The target was a copper-binding protein from Ramlibacter, or possibly one domain of it: MAAAFQVQVDAHALTLPVESQGAIQVAQATPPFVNAEVTEVDESAGLVTLQHEDIPNLNMPAMVMPFEVADKKMLQGLKAGDRIRAQFDTVDGKMLLIRLERAR

The starting binder was a nanobody of 125 residues: QVQLQESGGGLVQPGGSLRLSCAASGFTFRILVMGWFRQAPGKEREFVAASLPRDGITNYADSVKGRFTISTDNAKNTVYLQMNSLNSGDTAVYYCAALVVLRLPGEPPKGYWYWGQGTQVTVSS

Here is the predicted structure of the unmutated complex.
Amino acid sequence: MAAAFQVQVDAHALTLPVESQGAIQVAQATPPFVNAEVTEVDESAGLVTLQHEDIPNLNMPAMVMPFEVADKKMLQGLKAGDRIRAQFDTVDGKMLLIRLERAR
Amino acid sequence: QVQLQESGGGLVQPGGSLRLSCAASGFTFRILVMGWFRQAPGKEREFVAASLPRDGITNYADSVKGRFTISTDNAKNTVYLQMNSLNSGDTAVYYCAALVVLRLPGEPPKGYWYWGQGTQVTVSS
């Protein structure tokens, strides 16, 4: 993901080839943090349900959705009502929550 | 394992309607989400609609609100997408997706995403 032609990446993103985001461009951005509120946690199943803001890199609008987390340990101590910032990515065709942080 | 089978895609004129179906089958599972994504050629896959049946929640992308309706038949583990007022921007492969919890013997329950193979919807005059 991400590219050296930040403006051209916007134009190229409309037409990019399969290998995505050019070989010569490179400060690959990490997925954006997205604000969310936890509505439910199922730690043993590795799932968290979030009322989240738009997730631009998944093309998902603000909604309530359960997500699989990349590592069940990320859910330790998390409970309904907590406010978090989360990063999401598609890994092997799966939409995963790959990082979360408590928000203040 | 769980399998998702889409049906109902096809060719339709602008302003027309289609109804997509997706049935889940397999071993014992509990469905948390059933929904639809779509991908047009040369574009990233995008969210269309989802149902969270336990919570009574439905979600829609802004581009389809008011035109598409998601519904479920929980007895059949089937989700439907009624697509009305179709336009050329709706042309895409539509994928069913489900987040399910499986109970494997001797294991804690675990969540898994499953995807269908996709069904083509083409809106052309």
């Amino acid at each position: 993901m991400a590219a050296a032609f930040q403006v051209q990446v916007d134009a190229h993103a409309l037409t990019l080839p399969v290998e995505s985001q050019g070989a010569i461009q490179v400060a690959q951005a990490t997925p954006p943090f997205v604000n969310a509120e936890v509505t439910e946690v199922d730690e043993s199943a590795g799932l968290v349900t979030l009322q989240h803001e738009d997730i631009p890199n998944l093309n998902m609008p603000a909604m309530v959705m359960p997500f699989e987390v990349a590592d069940k340990k990320m859910l330790q101590g998390l409970k309904a009502g907590d406010r978090i910032r989360a990063q999401f990515d598609t890994v092997d065709g799966k939409m995963l929550l790959i990082r979360l942080e408590r928000a203040r | 394992q769980v399998q998702l089978q889409e049906s109902g895609g096809g060719l339709v004129q602008p302003g027309g309607s289609l109804r997509l179906s997706c049935a889940a089958s397999g071993f014992t599972f509990r469905i948390l989400v059933m929904g639809w994504f779509r991908q047009a050629p040369g574009k990233e896959r995008e969210f269309v609609a989802a149902s969270l049946p336990r919570d009574g929640i439905t979600n829609y992308a802004d581009s389809v609100k008011g035109r598409f309706t998601i519904s479920t038949d929980n007895a059949k583990n089937t989700v439907y997408l009624q697509m009305n007022s179709l336009n050329s921007g709706d042309t895409a492969v539509y994928y069913c997706a489900a987040l399910v919890v499986l109970r494997l013997p001797g294991e804690p329950p675990k969540g898994y995403w499953y995807w269908g193979q996709g069904t083509q919807v083409t809106v052309s005059s």

The site centered on the target's strand from Met63 to Glu68. Leu47, Met60, Pro61 and Met95 extended its nonpolar surface, and Glu40, Ala45, Thr49 and Lys94 lay around it. The nanobody's Val33 and Leu52 rested on target Met65 and Pro66, its framework Phe47 covered Met60, Pro61 and Met63, and its Arg54 formed a salt bridge with Glu40.

Residues are numbered sequentially along each chain, not by an antibody scheme. All mutations were in the binder, and each design was compared with the baseline, the best design up to that point. The structures and binding effects described here, however plausible, were computed and not measured.

Leu99Ile and Gly111Tyr, both in CDR3, greatly reduced predicted affinity. Leu99 had lain against target Leu47 and Pro66, and Gly111 had made a backbone hydrogen bond to target Ala45. No reliable binding mode emerged for the mutant. An aromatic ring may have been too large for the glycine's place, although the isoleucine could also have contributed.

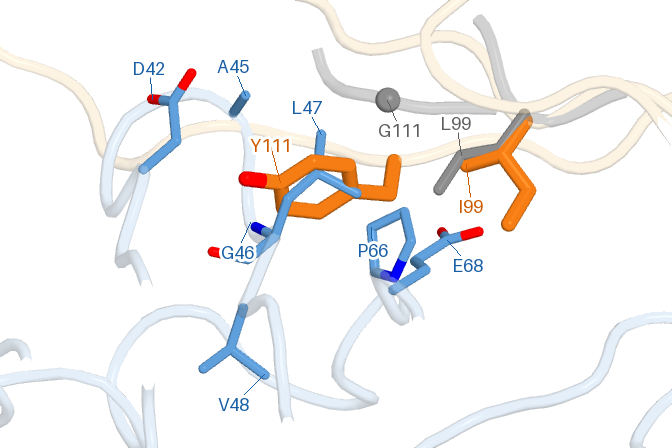
Gly111Tyr and Leu99Ile are laid onto the earlier pose near target Ala45, Leu47 and Pro66, with old side chains gray, new ones orange and target residues blue. In every panel, a dashed line is a polar contact in that particular model; the text follows the consensus of the predictions, so the two can differ.

Pro109His with Gly111Ala left predicted affinity essentially unchanged. His109 settled against target Ala45, which the proline had only grazed. Ala111 gave up the backbone hydrogen bond and met target Leu47, while binder Leu99 lost that contact. Gains and losses may have canceled, and the pair was not kept.

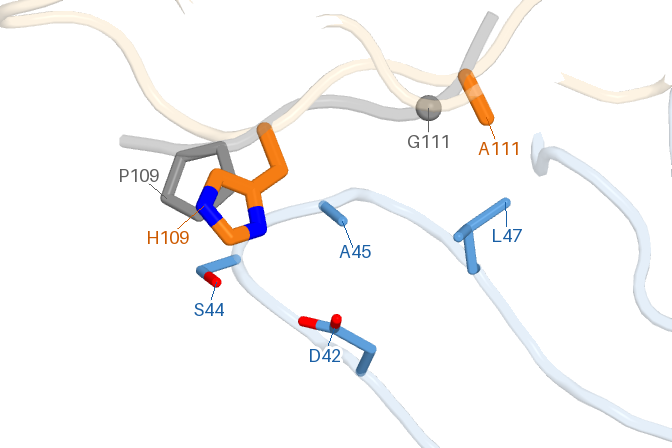
Gly111Ala and Pro109His are shown with target Asp42, Ser44, Ala45 and Leu47.

Tyr112His, also in CDR3, outperformed the starting design in silico by a wide margin and became the baseline. The tyrosine had scarcely reached target Glu68, whereas the histidine lay against target Lys94. The smaller polar ring probably fitted better beside these two charged residues.

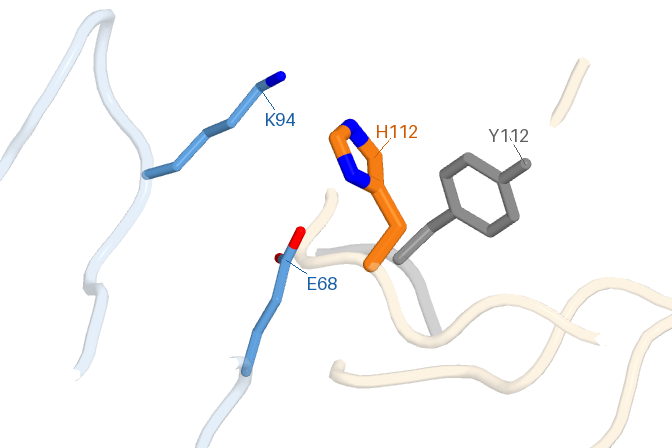
Tyr112His is shown with target Glu68 and Lys94.

Pro109Asp ranked about level with the baseline and was not adopted. In the baseline, the proline contacted target Ser44 and its backbone accepted a hydrogen bond from target Lys72. The aspartate only skimmed these residues and Ala45, which suggested that the lost contacts had contributed little.

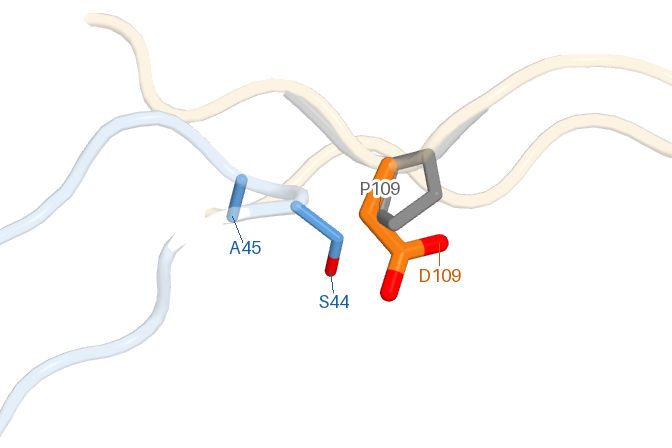
Pro109Asp is shown beside target Ser44 and Ala45.

Combining Leu99Ala with Pro109Asp increased predicted affinity, and both mutations were carried forward. Since Pro109Asp alone had been neutral, the alanine was the likely cause, even though it abandoned target Leu47 and hardly reached Pro66. Elsewhere, binder Leu32 moved onto Pro66, His112 gained a hydrogen bond to target Glu68, and Trp113 gained one to the Pro66 backbone. A shorter side chain may have let the loops settle differently, compensating for lost contacts from binder Phe37, Leu52 and Asn59.

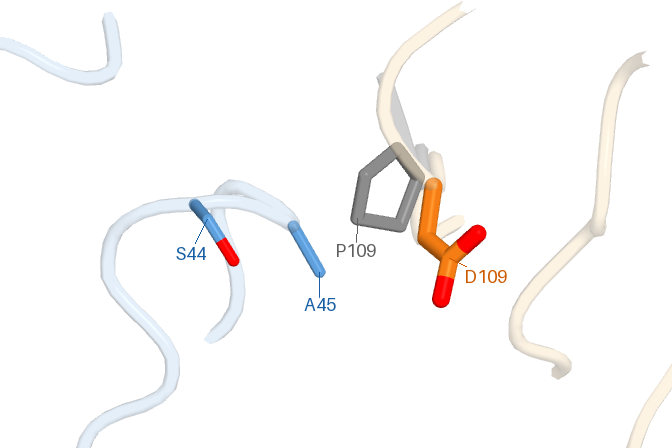
Pro109Asp, one of this design's two mutations, is shown with target Ser44 and Ala45.

Asn59Tyr in CDR2, together with Gly111Leu, ranked far worse. Tyr59 stayed on target Met63 and added a hydrogen bond to the Val64 backbone. Leu111 retained the bond to target Ala45 and also reached Leu47, Phe67 and Glu68. These added contacts did not explain the decline, though accommodating the leucine may have strained CDR3.

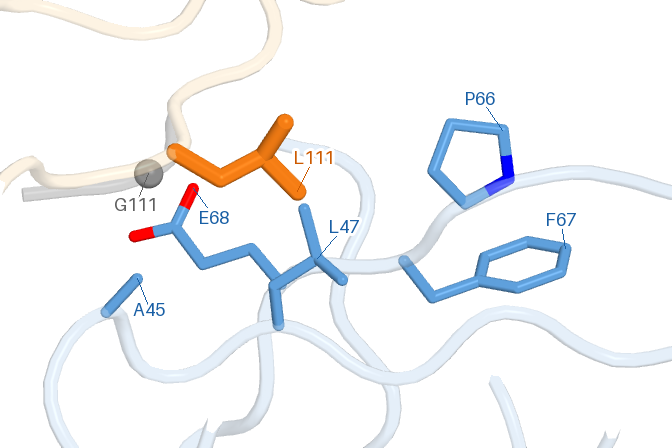
Gly111Leu is shown among target Ala45, Leu47, Pro66, Phe67 and Glu68.

Asp109Trp and His112Trp were expected to reduce affinity severely. The aspartate had been peripheral, but the histidine had supplied a hydrogen bond to target Glu68. The mutant could not be placed reliably on the target. A large ring at 112 may have undone the advantage of histidine over tyrosine, but the two tryptophans were not tested separately.

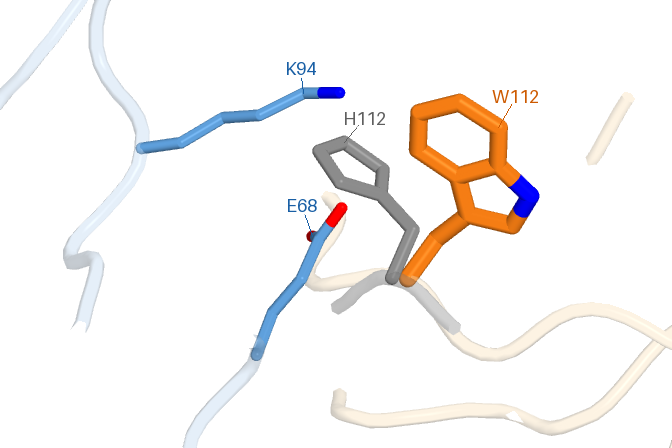
His112Trp is shown with target Glu68 and Lys94.

With Val33Pro in CDR1, predicted affinity fell sharply. The valine had covered target Met65 and Pro66 at the heart of the site, and the mutant yielded no dependable pose. Proline lacks a backbone NH and restricts the chain, so it may have distorted the binder as well as altering this nonpolar contact.

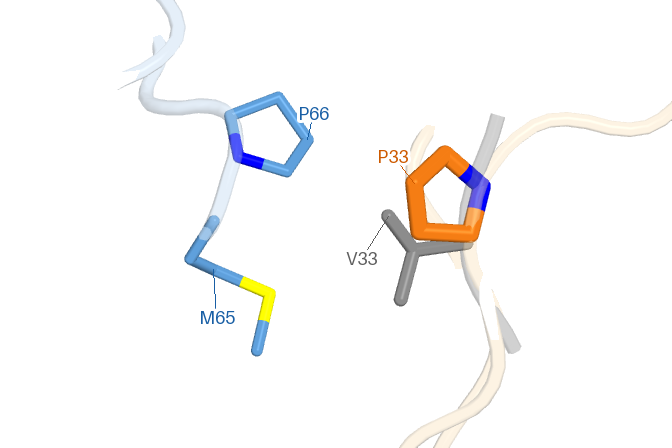
Val33Pro is laid onto the earlier pose next to target Met65 and Pro66.

Leu32Asn, one position earlier, underperformed badly in silico. Asparagine still met target Pro66, but a backbone hydrogen bond between binder Phe47 and target Asn59 disappeared. The short amide may have surrendered leucine's hydrophobic contribution without reaching a polar partner.

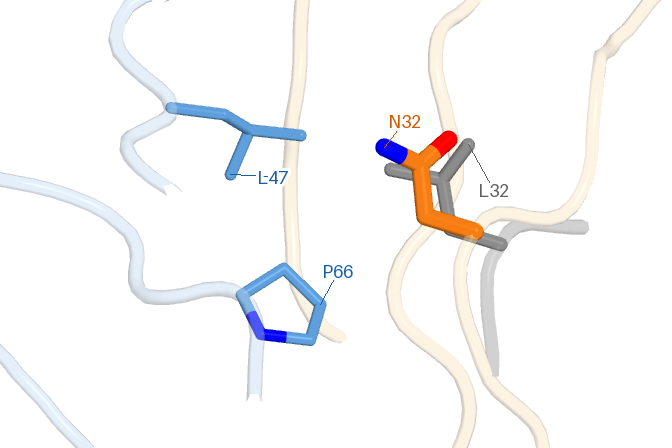
Leu32Asn is shown with target Leu47 and Pro66.

Gly111Met caused a large decrease in predicted affinity. Methionine spread across target Leu47, Pro66, Phe67 and Glu68, but the backbone bond to Ala45 was lost. So were binder His112's bond to Glu68 and binder Phe47's contacts with target Asn59 and Met60. This single mutation suggested that bulk at 111 displaced interactions worth more than those it created.

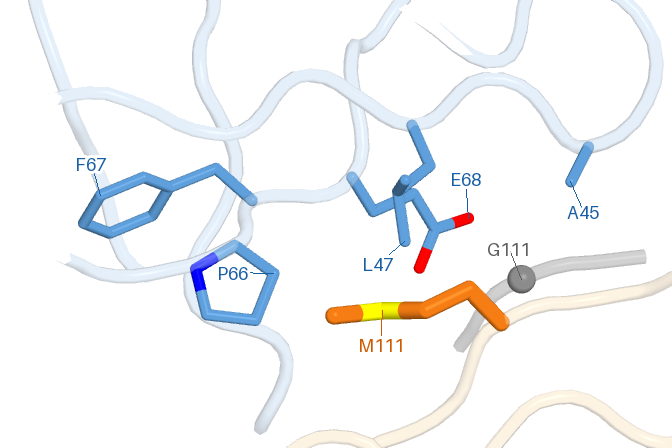
Gly111Met is shown among target Ala45, Leu47, Pro66, Phe67 and Glu68.

Leu32Phe paired with Arg54Lys ranked much worse. Position 32 shifted from target Pro66 to Leu47, while Lys54 in CDR2 preserved the salt bridge to target Glu40. Either the rigid ring fitted poorly or lysine replaced arginine's broader hydrogen-bonding group imperfectly; the contacts did not decide the matter.

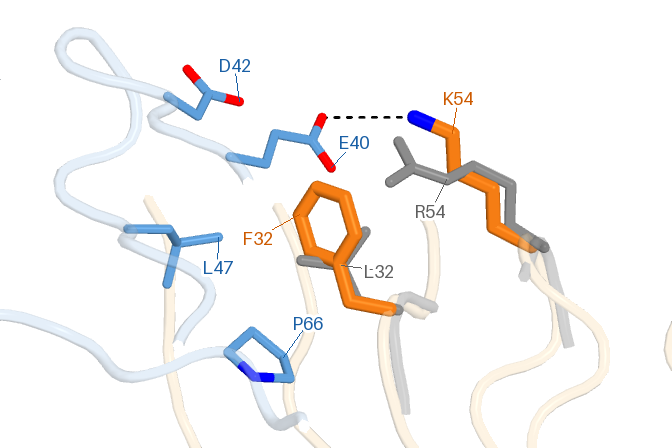
Leu32Phe and Arg54Lys are shown near target Glu40, Asp42, Leu47 and Pro66, with the old binder laid onto the new pose.

Leu52Tyr and Asn59Gly, both in CDR2, lowered predicted affinity markedly. Leu52 was by then only loosely associated with target Val64 and Pro66, and tyrosine merely brushed Glu40, Thr49 and Val64. Glycine gave up most of the contact with target Met63. The pair thus seemed to uncover part of the central strand without providing a firm substitute.

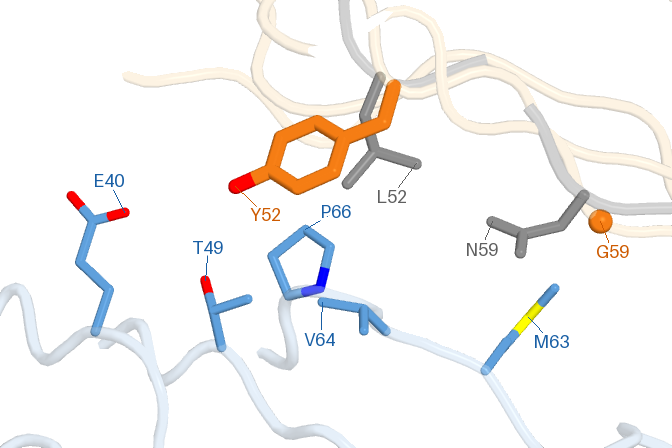
Leu52Tyr and Asn59Gly are shown with target Glu40, Thr49, Met63, Val64 and Pro66.

The design carrying Val33Gly and Asn59Leu fell far below the baseline in silico. The original residues had together covered target Met63, Met65 and Pro66, and no convincing complex was obtained without them. Removing the valine side chain plausibly left a central cavity, although the leucine's share in the result was unknown.

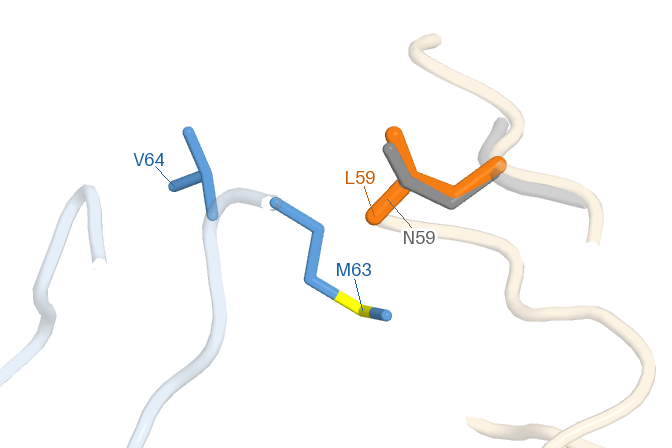
Asn59Leu is laid onto the earlier pose beside target Met63 and Val64.

Leu32Arg with Asn59His was expected to enhance affinity, and this design became the baseline. Arg32 left target Pro66 to form a salt bridge with Glu40 and a hydrogen bond with Thr49, partners that asparagine at this position had not engaged. His59 kept target Met63, extended onto Val64 and hydrogen-bonded to its backbone. Binder Asp109 also closed against target Ala45. Both mutations offered plausible gains, and neither could be credited alone.

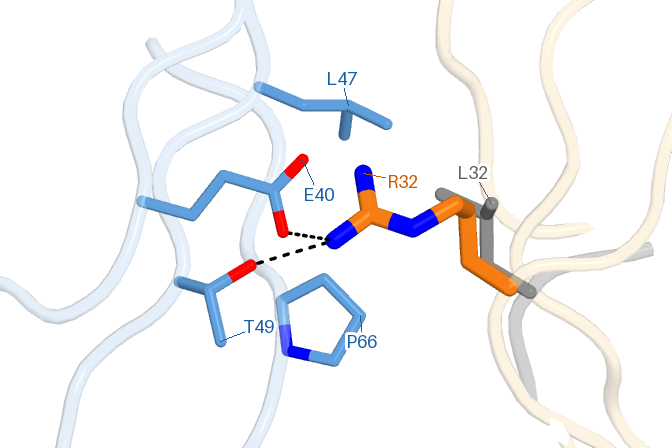
Leu32Arg is shown with target Glu40, Leu47, Thr49 and Pro66.

Gly111Ala and His112Thr together underperformed in silico. Ala111 kept the backbone bond to target Ala45 and nestled against Ala45 and Leu47, while Thr112 hydrogen-bonded to target Glu68 and Lys94. However, the histidine ring no longer lay along Lys94, binder Trp113 lost its bond to target Pro66, and binder Lys110 approached the like-charged Lys94. These changes may have outweighed the additions.

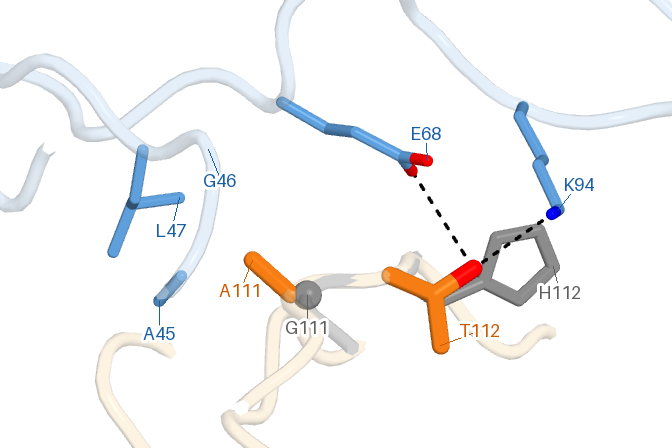
Gly111Ala and His112Thr are shown near target Ala45, Leu47, Glu68 and Lys94, with the old binder laid onto the new pose.

Predicted affinity decreased with Arg32Gln and Leu52Ile. The shorter, neutral glutamine lost both the salt bridge to target Glu40 and the hydrogen bond to Thr49, and sat loosely near Leu47 and Pro66. Isoleucine weakened the contact that Leu52 had regained with target Val64. The result was consistent with a need for reach and charge at 32, without isolating it.

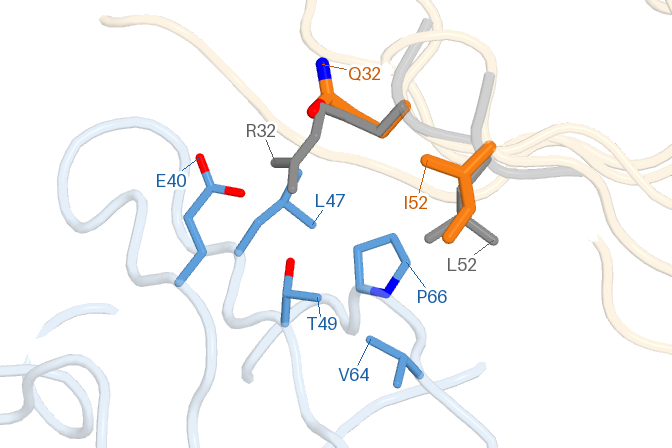
Arg32Gln and Leu52Ile are shown with target Glu40, Leu47, Thr49, Val64 and Pro66.

Ala50Leu and Ile57Gly, both in CDR2, ranked substantially worse. Leu50 made firmer contact with target Met65, but binder Val33 lost its own, and binder His59 lost both interactions with target Val64. Gly57 gave up the isoleucine's light contact with Val64. The leucine may have crowded its neighbors, or the glycine may have loosened the loop.

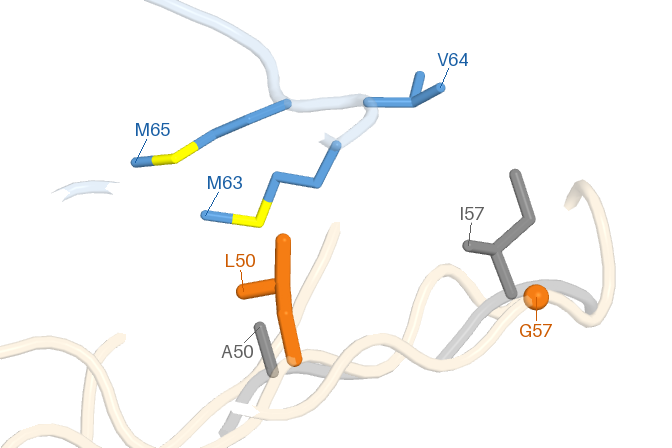
Ala50Leu and Ile57Gly are shown along target Met63, Val64 and Met65.

Ala50Ile with Gly111Arg brought a steep drop in predicted affinity, and no trustworthy pose was found. The small original residues had sat near target Met65 and bonded to the Ala45 backbone, respectively. Crowding at either place would agree with the earlier enlargements at these positions.

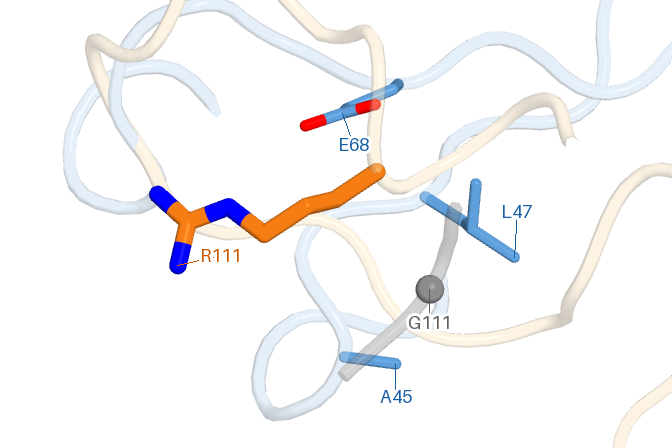
Gly111Arg is laid onto the earlier pose near target Ala45, Leu47 and Glu68.

Ala99Val and His112Gln performed on a par with the baseline in silico and were not retained. Valine restored contact with target Leu47 and Pro66, while glutamine largely withdrew from Glu68 and Lys94. Binder Trp113 lost its bond to Pro66 but met Lys94, and binder Arg32 reached Pro66. Added nonpolar contact may have offset the lost hydrogen bonds.

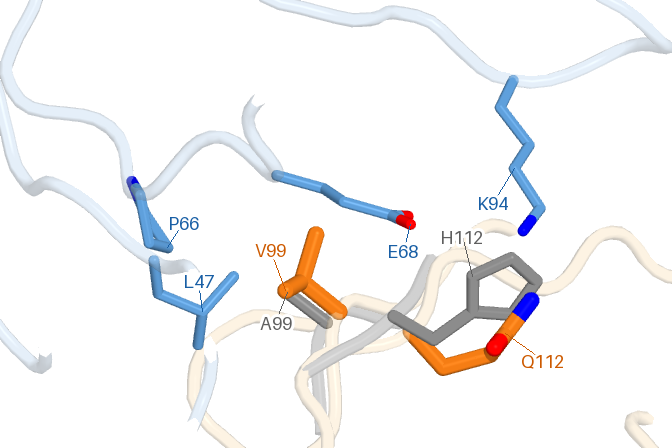
His112Gln and Ala99Val are shown with target Leu47, Pro66, Glu68 and Lys94.

The best design overall carried Leu32Arg, Asn59His, Leu99Ala, Pro109Asp and Tyr112His. It ranked far better than the starting nanobody in silico and had a confidently modelled interface.

Its sequence was: QVQLQESGGGLVQPGGSLRLSCAASGFTFRIRVMGWFRQAPGKEREFVAASLPRDGITHYADSVKGRFTISTDNAKNTVYLQMNSLNSGDTAVYYCAAAVVLRLPGEPDKGHWYWGQGTQVTVSS

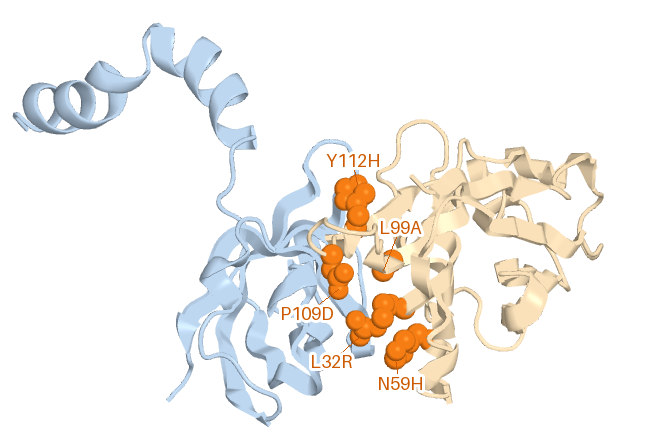
The whole complex is shown with the target pale blue, the binder pale orange and the side chains that differ from the start as orange spheres.

The predictions favored a nonpolar center surrounded by well-placed polar contacts. Binder Val33, Phe47, Leu52 and Trp113 covered the target's Met60, Pro61, Met63 to Pro66, and Met95. Around them, the favored arrangement had arginines at 32 and 54 facing target Glu40, histidine at 59 bonding to the Val64 backbone, and histidine at 112 engaging Glu68 and Lys94. Small residues were favored at 50, 99 and 111, with glycine at 111 holding the backbone bond to target Ala45, while position 109 was more permissive.

The models argued against bulk at 111, proline at 33 and asparagine at 32. With less certainty, because the mutations came in pairs, they also disfavored larger residues at 50, tryptophan at 112 and glycine at 33, 57 or 59. Additional contacts did not by themselves raise predicted affinity, especially when existing ones were lost to make room.